A glutamate on one helix of bacterial 2-iminobutanoate/2-iminopropanoate deaminase marked the site for this nanobody. Beside it lay a small hydrophobic patch, and several aspartates on the helix and neighbouring loops made the surface largely acidic. All structures and binding effects here were computed, not measured, and may be mistaken.

Target sequence: MTLPTFSMVDTAPTPVGPFSHAAEADGWVFLTGQMPTDPADDTKPLPEGVEAQTRRVMDNLILVLEGIGLSLDNVVSVRIFLTEFKRDYAAMNEVYKSYFLPKPLPARTCVGVTGLARDALVEIDFVAKR

Starting nanobody, the initial lead: EVQLLESGGGLVQPGGSLRLSCAASGFTFYIYNMSWVRQAPGKGPEWVSGITYDGGDTYYADSVKGRFTISRDNSKNTLYLQMNSLRAEDTAVYYCARVGKNIKTTNPKYRGQGTLVTVSS

The two are predicted to dock like this:
């Protein structure tokens, strides 16, 4: 049995809690959920609105992927958490799909939640395969 | 793989100008901070200038402030350094670099092969 490996990516946002940017076992890579924080300075205000926040979150996830030698092509499963589900779902989707199309879309779950850290509107995580 | 290709170096007289370009490929250019580092013959590397991923903030070493301008075009995956009022002490190999949180590092993990700038009468 091979123990998992854990990665920290220096270009990605500094973790604000006790977690790694990615964990890997047997070629499966689990990325921590990303918030729409500035990757260089997490004290900056979050971008305004779900569209800008979704772009920031997706770009933060790409920083992690590229830091471990992967890309969006490796993404198998996505979870999206919205605090204003009915209001923001359509606008979030337009931004989200622009990162993947015209390539195939990963599997996905998207749900509403009562809240996210820093009053974020969106958080996303990935599961990827090498 | 990360590829950074500098161009635009050459021989120029003191007081002249050059514009350096850096073509980037193999990574998502617009999400990374970038910088220029130079190395004069026989000397250690010197950080010259840095720019944030979105171009919102620019930084300059004191030795080049007011003479050099860093910029980027994220639609073309290209980093630029406009060098005006060149001096003999600007003679160096100039490297384009992709950087993380330490935009002012003199030892970036990712840099190109460099382009030579010679300032001489």
């Amino acid at each position: 049995m091979t123990l998992p490996t854990f990665s920290m990516v220096d270009t990605a946002p500094t973790p604000v809690g006790p977690f790694s940017h990615a964990a890997e076992a047997d070629g499966w890579v689990f990325l921590t959920g990303q918030m729409p924080t500035d990757p260089a300075d997490d004290t900056k205000p979050l971008p305004e609105g779900v569209e800008a926040q979704t772009r920031r979150v997706m770009d933060n996830l790409i920083l992690v992927l590229e830091g471990i030698g992967l890309s969006l092509d490796n993404v198998v499963s996505v979870r999206i958490f919205l605090t204003e589900f009915k209001r923001d779902y359509a606008a979030m989707n337009e931004v989200y799909k622009s990162y993947f199309l015209p390539k195939p879309l990963p599997a996905r779950t998207c749900v509403g939640v009562t809240g996210l850290a820093r009053d974020a509107l969106v958080e996303i995580d990935f599961v990827a395969k090498r | 793989e990360v590829q950074l290709l500098e161009s635009g170096g050459g021989l120029v007289q003191p007081g002249g100008s050059l514009r350096l370009s850096c073509a980037a490929s193999g990574f998502t250019f617009y999400i990374y901070n970038m910088s220029w580092v130079r190395q004069a013959p026989g000397k250690g590397p010197e950080w010259v200038s840095g720019i944030t991923y979105d171009g919102g903030d620019t930084y300059y070493a004191d030795s080049v402030k007011g003479r050099f301008t860093i910029s980027r075009d994220n639609s073309k995956n290209t980093l630029y350094l406009q060098m005006n009022s060149l001096r003999a002490e600007d003679t160096a190999v100039y490297y384009c670099a992709r950087v993380g949180k330490n935009i002012k590092t003199t030892n970036p993990k990712y840099r190109g092969q460099g382009t030579l700038v010679t300032v001489s009468s």

## Step 1: F27Y, Y32F, K101T

In the nanobody's CDR1, F27 grazed that glutamate, target E66, while Y32 hydrogen-bonded to it and rested against target T11 and L63. In CDR3, K101 hydrogen-bonded to the backbone of target D10 and A12 and lay against T14. Predicted affinity decreased sharply with the substitutions. No reliable binding pose emerged, so lost hydrogen bonding was only a possible cause.

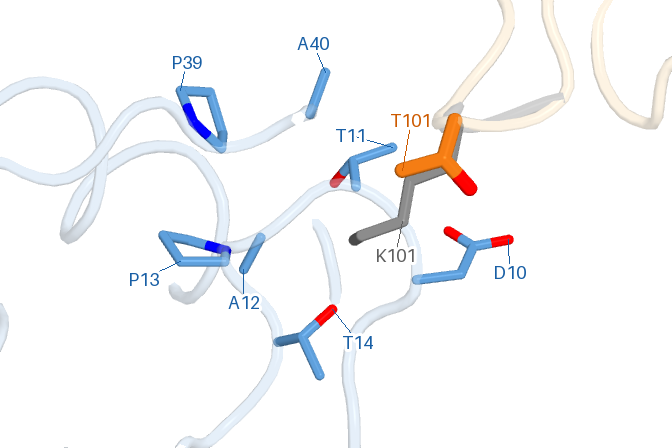
K101T overlaid on the earlier pose near target D10, A12 and T14, with the old side chain gray, the new one orange and target residues blue. These views use one predicted model apiece and draw its polar contacts as dashes; only those that persist from model to model count as bonds in the text.

## Step 2: I31F, Y53W, K101H

Along with K101, this step replaced CDR1's I31, nestled against target D59, I62 and L63, and CDR2's Y53, hydrogen-bonded to target D38 and R56. It was predicted to weaken binding greatly. The nanobody could not be placed confidently, perhaps because the bulkier rings fitted poorly.

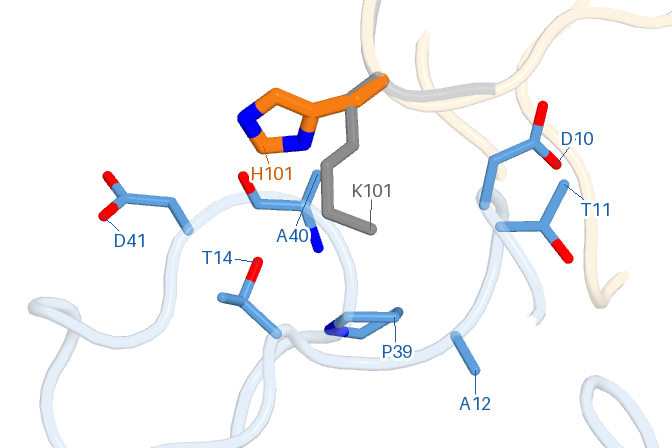
K101H overlaid on the earlier pose near target D10, A12 and T14.

## Step 3: Y32R, Y53Q, G100S

The two tyrosines had bonded to target E66, D38 and R56, while CDR3's G100 brushed target T11. Predicted affinity decreased. R32 formed a salt bridge with target E66, hydrogen-bonded to T11 and still touched L63, and S100 leaned on target T11. Q53 only skimmed target P39 and R56. The new polar contacts apparently could not make up for what was replaced.

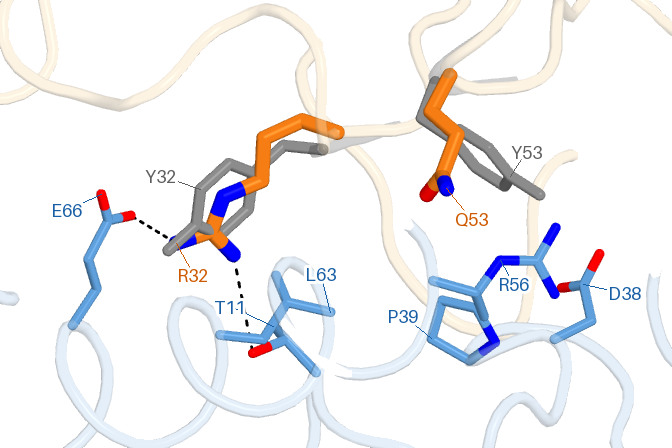
Y32R and Y53Q with target T11, D38, R56 and E66.

## Step 4: Y32I, G100Q, K101S

All three original residues touched the target loop around T11, G100 only faintly. A large decrease in predicted affinity followed, with no dependable pose. Isoleucine's side chain cannot hydrogen-bond, and serine probably lacked lysine's reach.

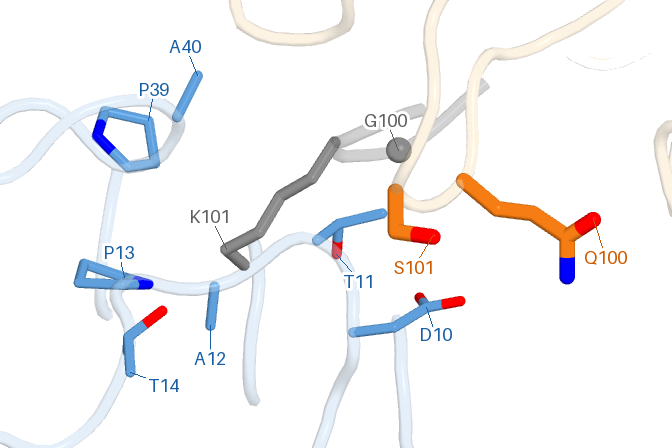
K101S and G100Q overlaid on the earlier pose beside target D10 through T14.

## Step 5: T28K, Y32I, K101L

CDR1's T28 had held target E66 through backbone and side-chain hydrogen bonds, alongside Y32, while K101 held the target loop. Replacing them was predicted to weaken binding severely. The pose was uncertain, possibly because polar anchors to both helix and loop went at once.

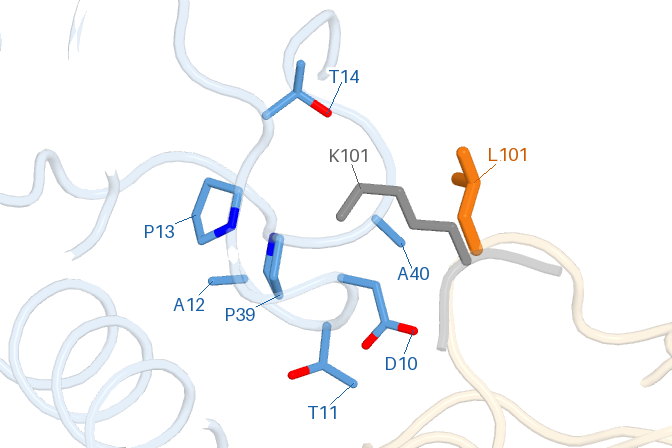
K101L overlaid on the earlier pose near target D10, A12 and T14.

## Step 6: F27E, Y30V, Y53E

CDR1's Y30 had lain against target D59 and hydrogen-bonded to it, with F27 near target E66 and Y53 bonded to target D38 and R56. Predicted affinity fell steeply, and no convincing complex formed. The acidic site may have repelled the added glutamates.

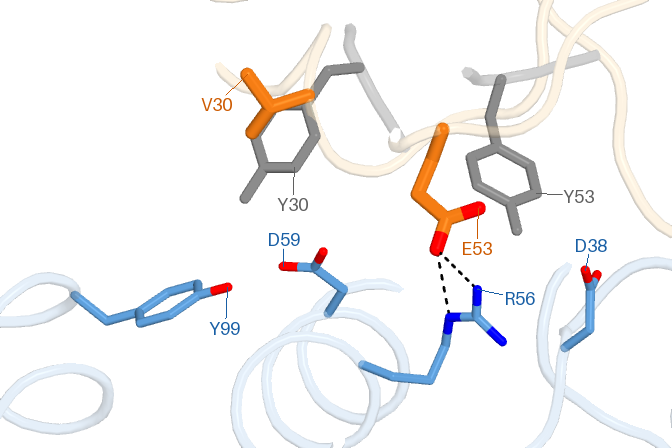
Y53E and Y30V with target D38, R56 and D59.

## Step 7: T28H, Y32T, V99T

T28 and Y32 were the hydrogen-bond partners of target E66, and CDR3's V99 lightly touched target T11. This combination was predicted to weaken binding greatly. Its placement was unresolved, though threonine was probably too short to stand in for Y32.

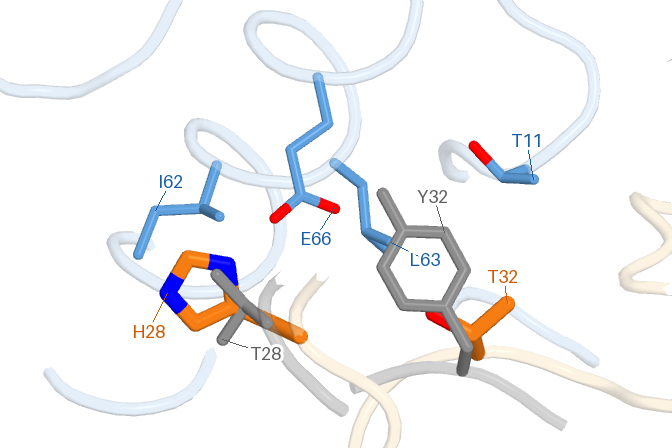
T28H and Y32T with target T11, L63 and E66.

## Step 8: Y32F, Y53G, D57E

CDR2's D57 had grazed target K44, while the tyrosines bonded to target E66, D38 and R56. Predicted affinity decreased sharply. No trustworthy pose remained, which may have reflected the removal of both tyrosine hydroxyls together.

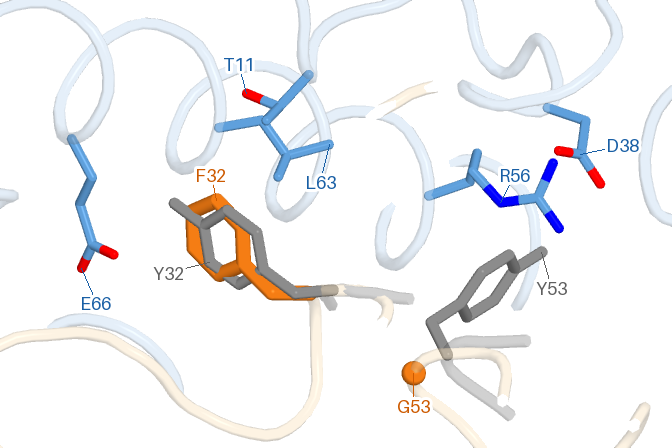
Y32F and Y53G with target D38, R56 and E66.

## Step 9: Y30W, I31V, Y32L

These consecutive CDR1 residues had covered the target helix from D59 to E66. The result was a large decrease in predicted affinity, without a settled pose. Reshaping the whole stretch plausibly spoiled its fit to the helix.

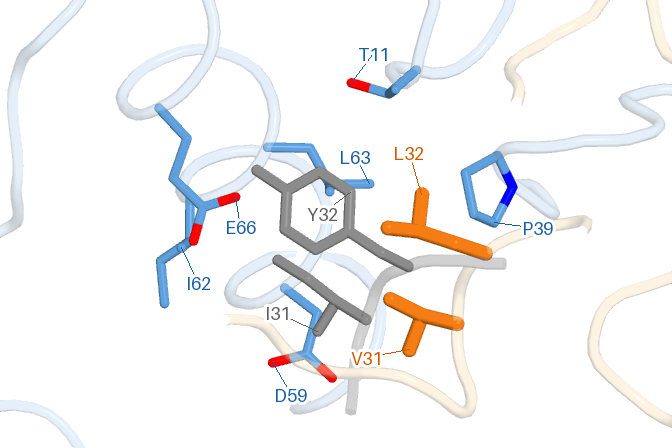
I31V and Y32L with target D59, I62, L63 and E66.

## Step 10: Y30H, Y32E, Y53K

Each tyrosine had hydrogen-bonded to a target carboxylate: D59, E66 and D38, respectively. Exchanging them was predicted to weaken binding substantially. The new contacts could not be read reliably, but E32 might have been repelled by target E66.

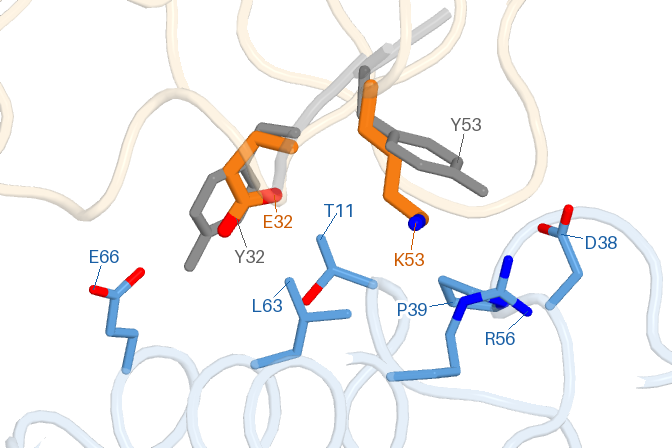
Y32E and Y53K with target D38, R56 and E66.

## Step 11: F27L, I31L, Y32G

I31 and Y32 had both pressed on target L63, with F27 at the edge of target E66. Predicted affinity dropped far below that of the current lead, and the pose was indeterminate. Glycine presumably left the tyrosine's space unfilled.

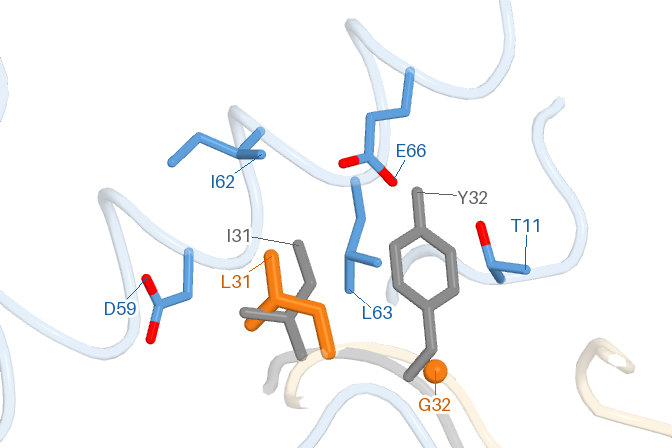
I31L and Y32G with target I62, L63 and E66.

## Step 12: Y53N, V99I, K101Q

Y53 had bonded to target D38 and R56, V99 had brushed target T11, and K101 had gripped the surrounding loop. The substitutions were predicted to weaken binding. Q101 kept the hydrogen bonds to the backbone of target D10 and A12, and added bonds to D10 and T14. I99 remained peripheral, and N53 only grazed target P39. Losing the tyrosine's contacts or the lysine's charge may have outweighed the gains.

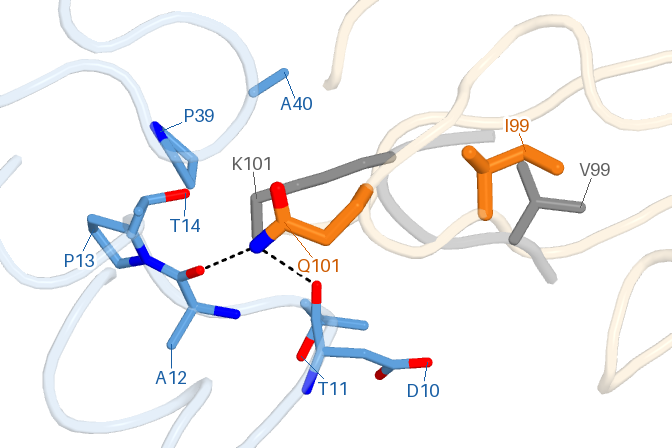
K101Q and V99I beside target D10 through T14.

## Step 13: Y32F, K101N, T105G

Y32 and K101 had bonded to the target's helix and loop, whereas CDR3's T105 made no lasting contact. Predicted affinity decreased greatly, with no credible pose, perhaps because both anchors changed together. The starting nanobody was still the current lead.

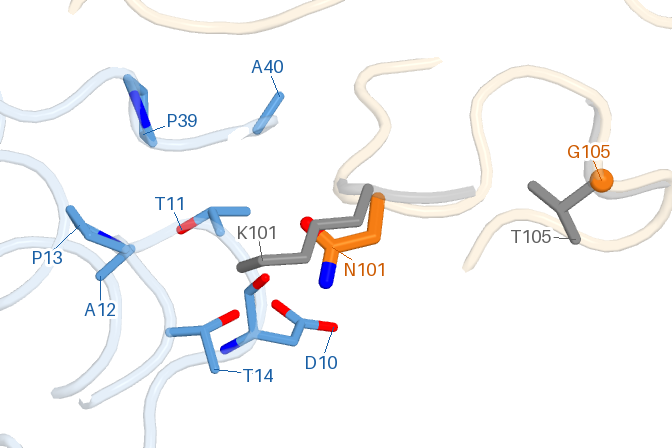
K101N and T105G overlaid on the earlier pose near target D10, T14 and P39.

## Step 14: Y30R, Y53P, D57G

Y30 had bonded to target D59 and Y53 to target D38 and R56, while D57 skimmed target K44. Predicted affinity increased, and this variant became the current lead. R30 formed a salt bridge with target D59, while P53 and G57 made no stable contacts. The new charge pair was the likeliest benefit, although it was not tested alone.

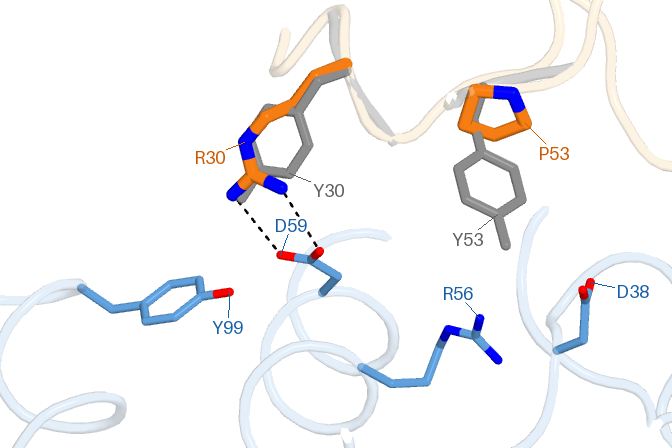
Y30R and Y53P with target D38, R56 and D59.

## Step 15: P53Y, G57D, T106V

Two CDR2 reversions accompanied a CDR3 substitution, all at positions lacking steady contact. Predicted affinity was essentially unchanged, so the current lead stayed. Y53 regained its bonds to target D38 and R56 and rested on P39 and R56. D57 formed a salt bridge with target K44, and V106 stayed uninvolved. These added contacts did not explain the tie, but it supported R30 as the source of the previous gain.

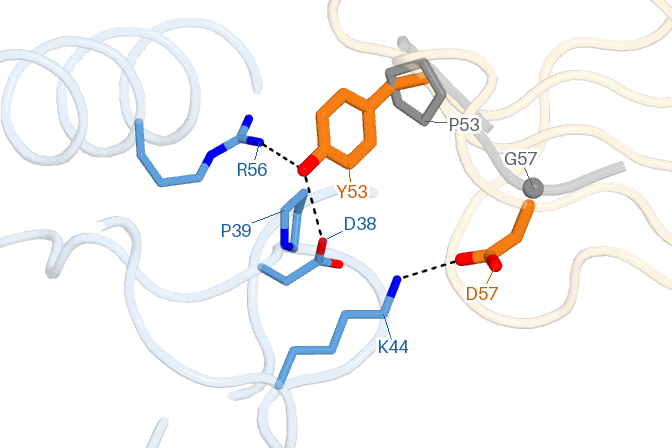
P53Y and G57D with target D38, P39, K44 and R56.

## Step 16: T28S, I31L, Y32F

T28 and Y32 had bonded to target E66, and I31 had covered target D59, I62 and L63. These conservative substitutions were predicted to weaken binding. S28 and L31 kept the same partners, and F32 still lay against target T11 and L63 but lost the bond to E66. The missing hydroxyl was the most evident suspect.

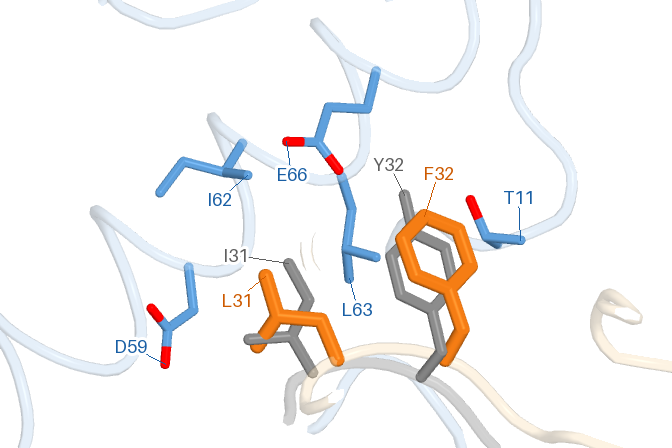
I31L and Y32F with target T11, I62, L63 and E66.

## Step 17: T52R, P53Y, K104E

Neither T52 and P53 in CDR2 nor K104 in CDR3 had consistently touched the target. Predicted affinity increased, and all three substitutions entered the current lead. R52 formed a salt bridge with target D38 and lay against K44 despite their like charges. Y53 hydrogen-bonded to target D38 and R56 and packed against both, plus P39 and A40. E104 made no steady contact.

Elsewhere, nanobody D54 came close to the like-charged target D38, and K101 lost a backbone hydrogen bond with target P39. Since restoring Y53 had brought no net gain in step 15, R52 probably contributed, perhaps jointly with the tyrosine.

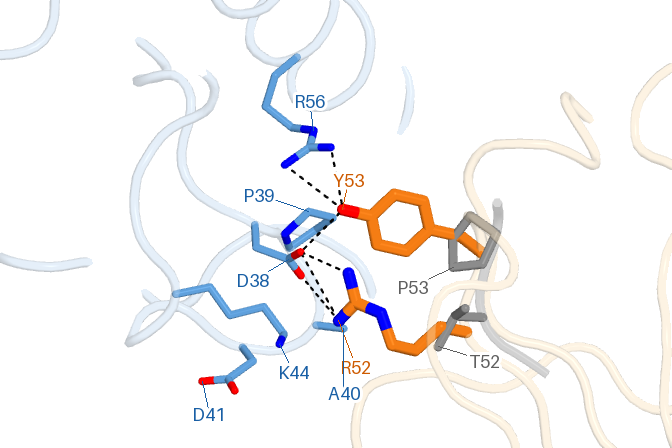
P53Y and T52R with target D38, P39, A40, K44 and R56.

## Step 18: Y53W, K101N, K109R

Y53 had bonded to target D38 and R56, and K101 to the backbone of target D10 and A12, while CDR3's K109 had no regular partner. The step was predicted to weaken binding greatly. W53 still touched target D38, P39 and R56, but without hydrogen bonds. N101 traded the lysine's contacts for a main-chain bond to target D10 and a bond to T14, and R109 stayed uninvolved. Changes at either contacting position could have caused the loss.

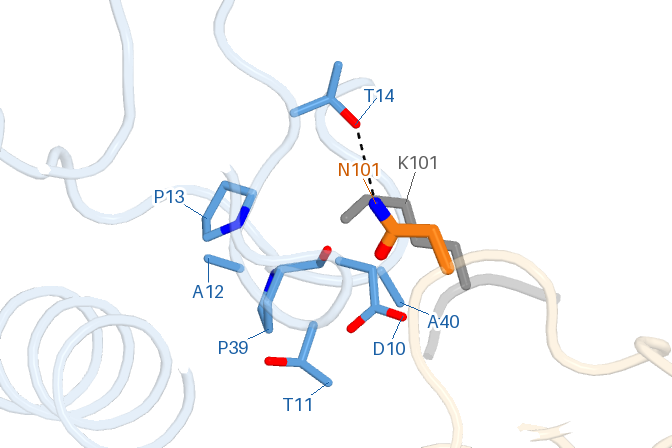
K101N with target D10, A12, P13 and T14.

## The final design and what the target favored

The best design came from step 17. It carried Y30R, T52R, D57G and K104E, with a confidently modelled interface and predicted binding far stronger than at the start.

Final sequence: EVQLLESGGGLVQPGGSLRLSCAASGFTFRIYNMSWVRQAPGKGPEWVSGIRYDGGGTYYADSVKGRFTISRDNSKNTLYLQMNSLRAEDTAVYYCARVGKNIETTNPKYRGQGTLVTVSS

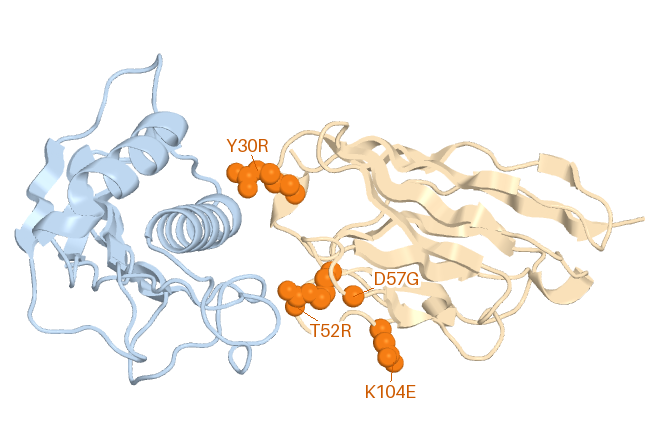
The final complex, with the target pale blue, the nanobody pale orange and side chains that differ from the start as orange spheres.

The predictions favored arginines at nanobody positions 30 and 52, paired with target D59 and D38. Along the helix, they favored a small hydroxyl-bearing residue at 28 and tyrosine at 32 to hold target E66, with an aliphatic residue such as I31 over target I62 and L63. Y53 suited target D38 and R56, although one lead managed without it. The long, positive K101 suited the target loop from D10 to T14.

Every variant that replaced Y32 or K101 had lower predicted affinity, as did those with glutamate in CDR1 or tryptophan at 53. The predictions argued against these changes, with the caution that each was tried only alongside other substitutions.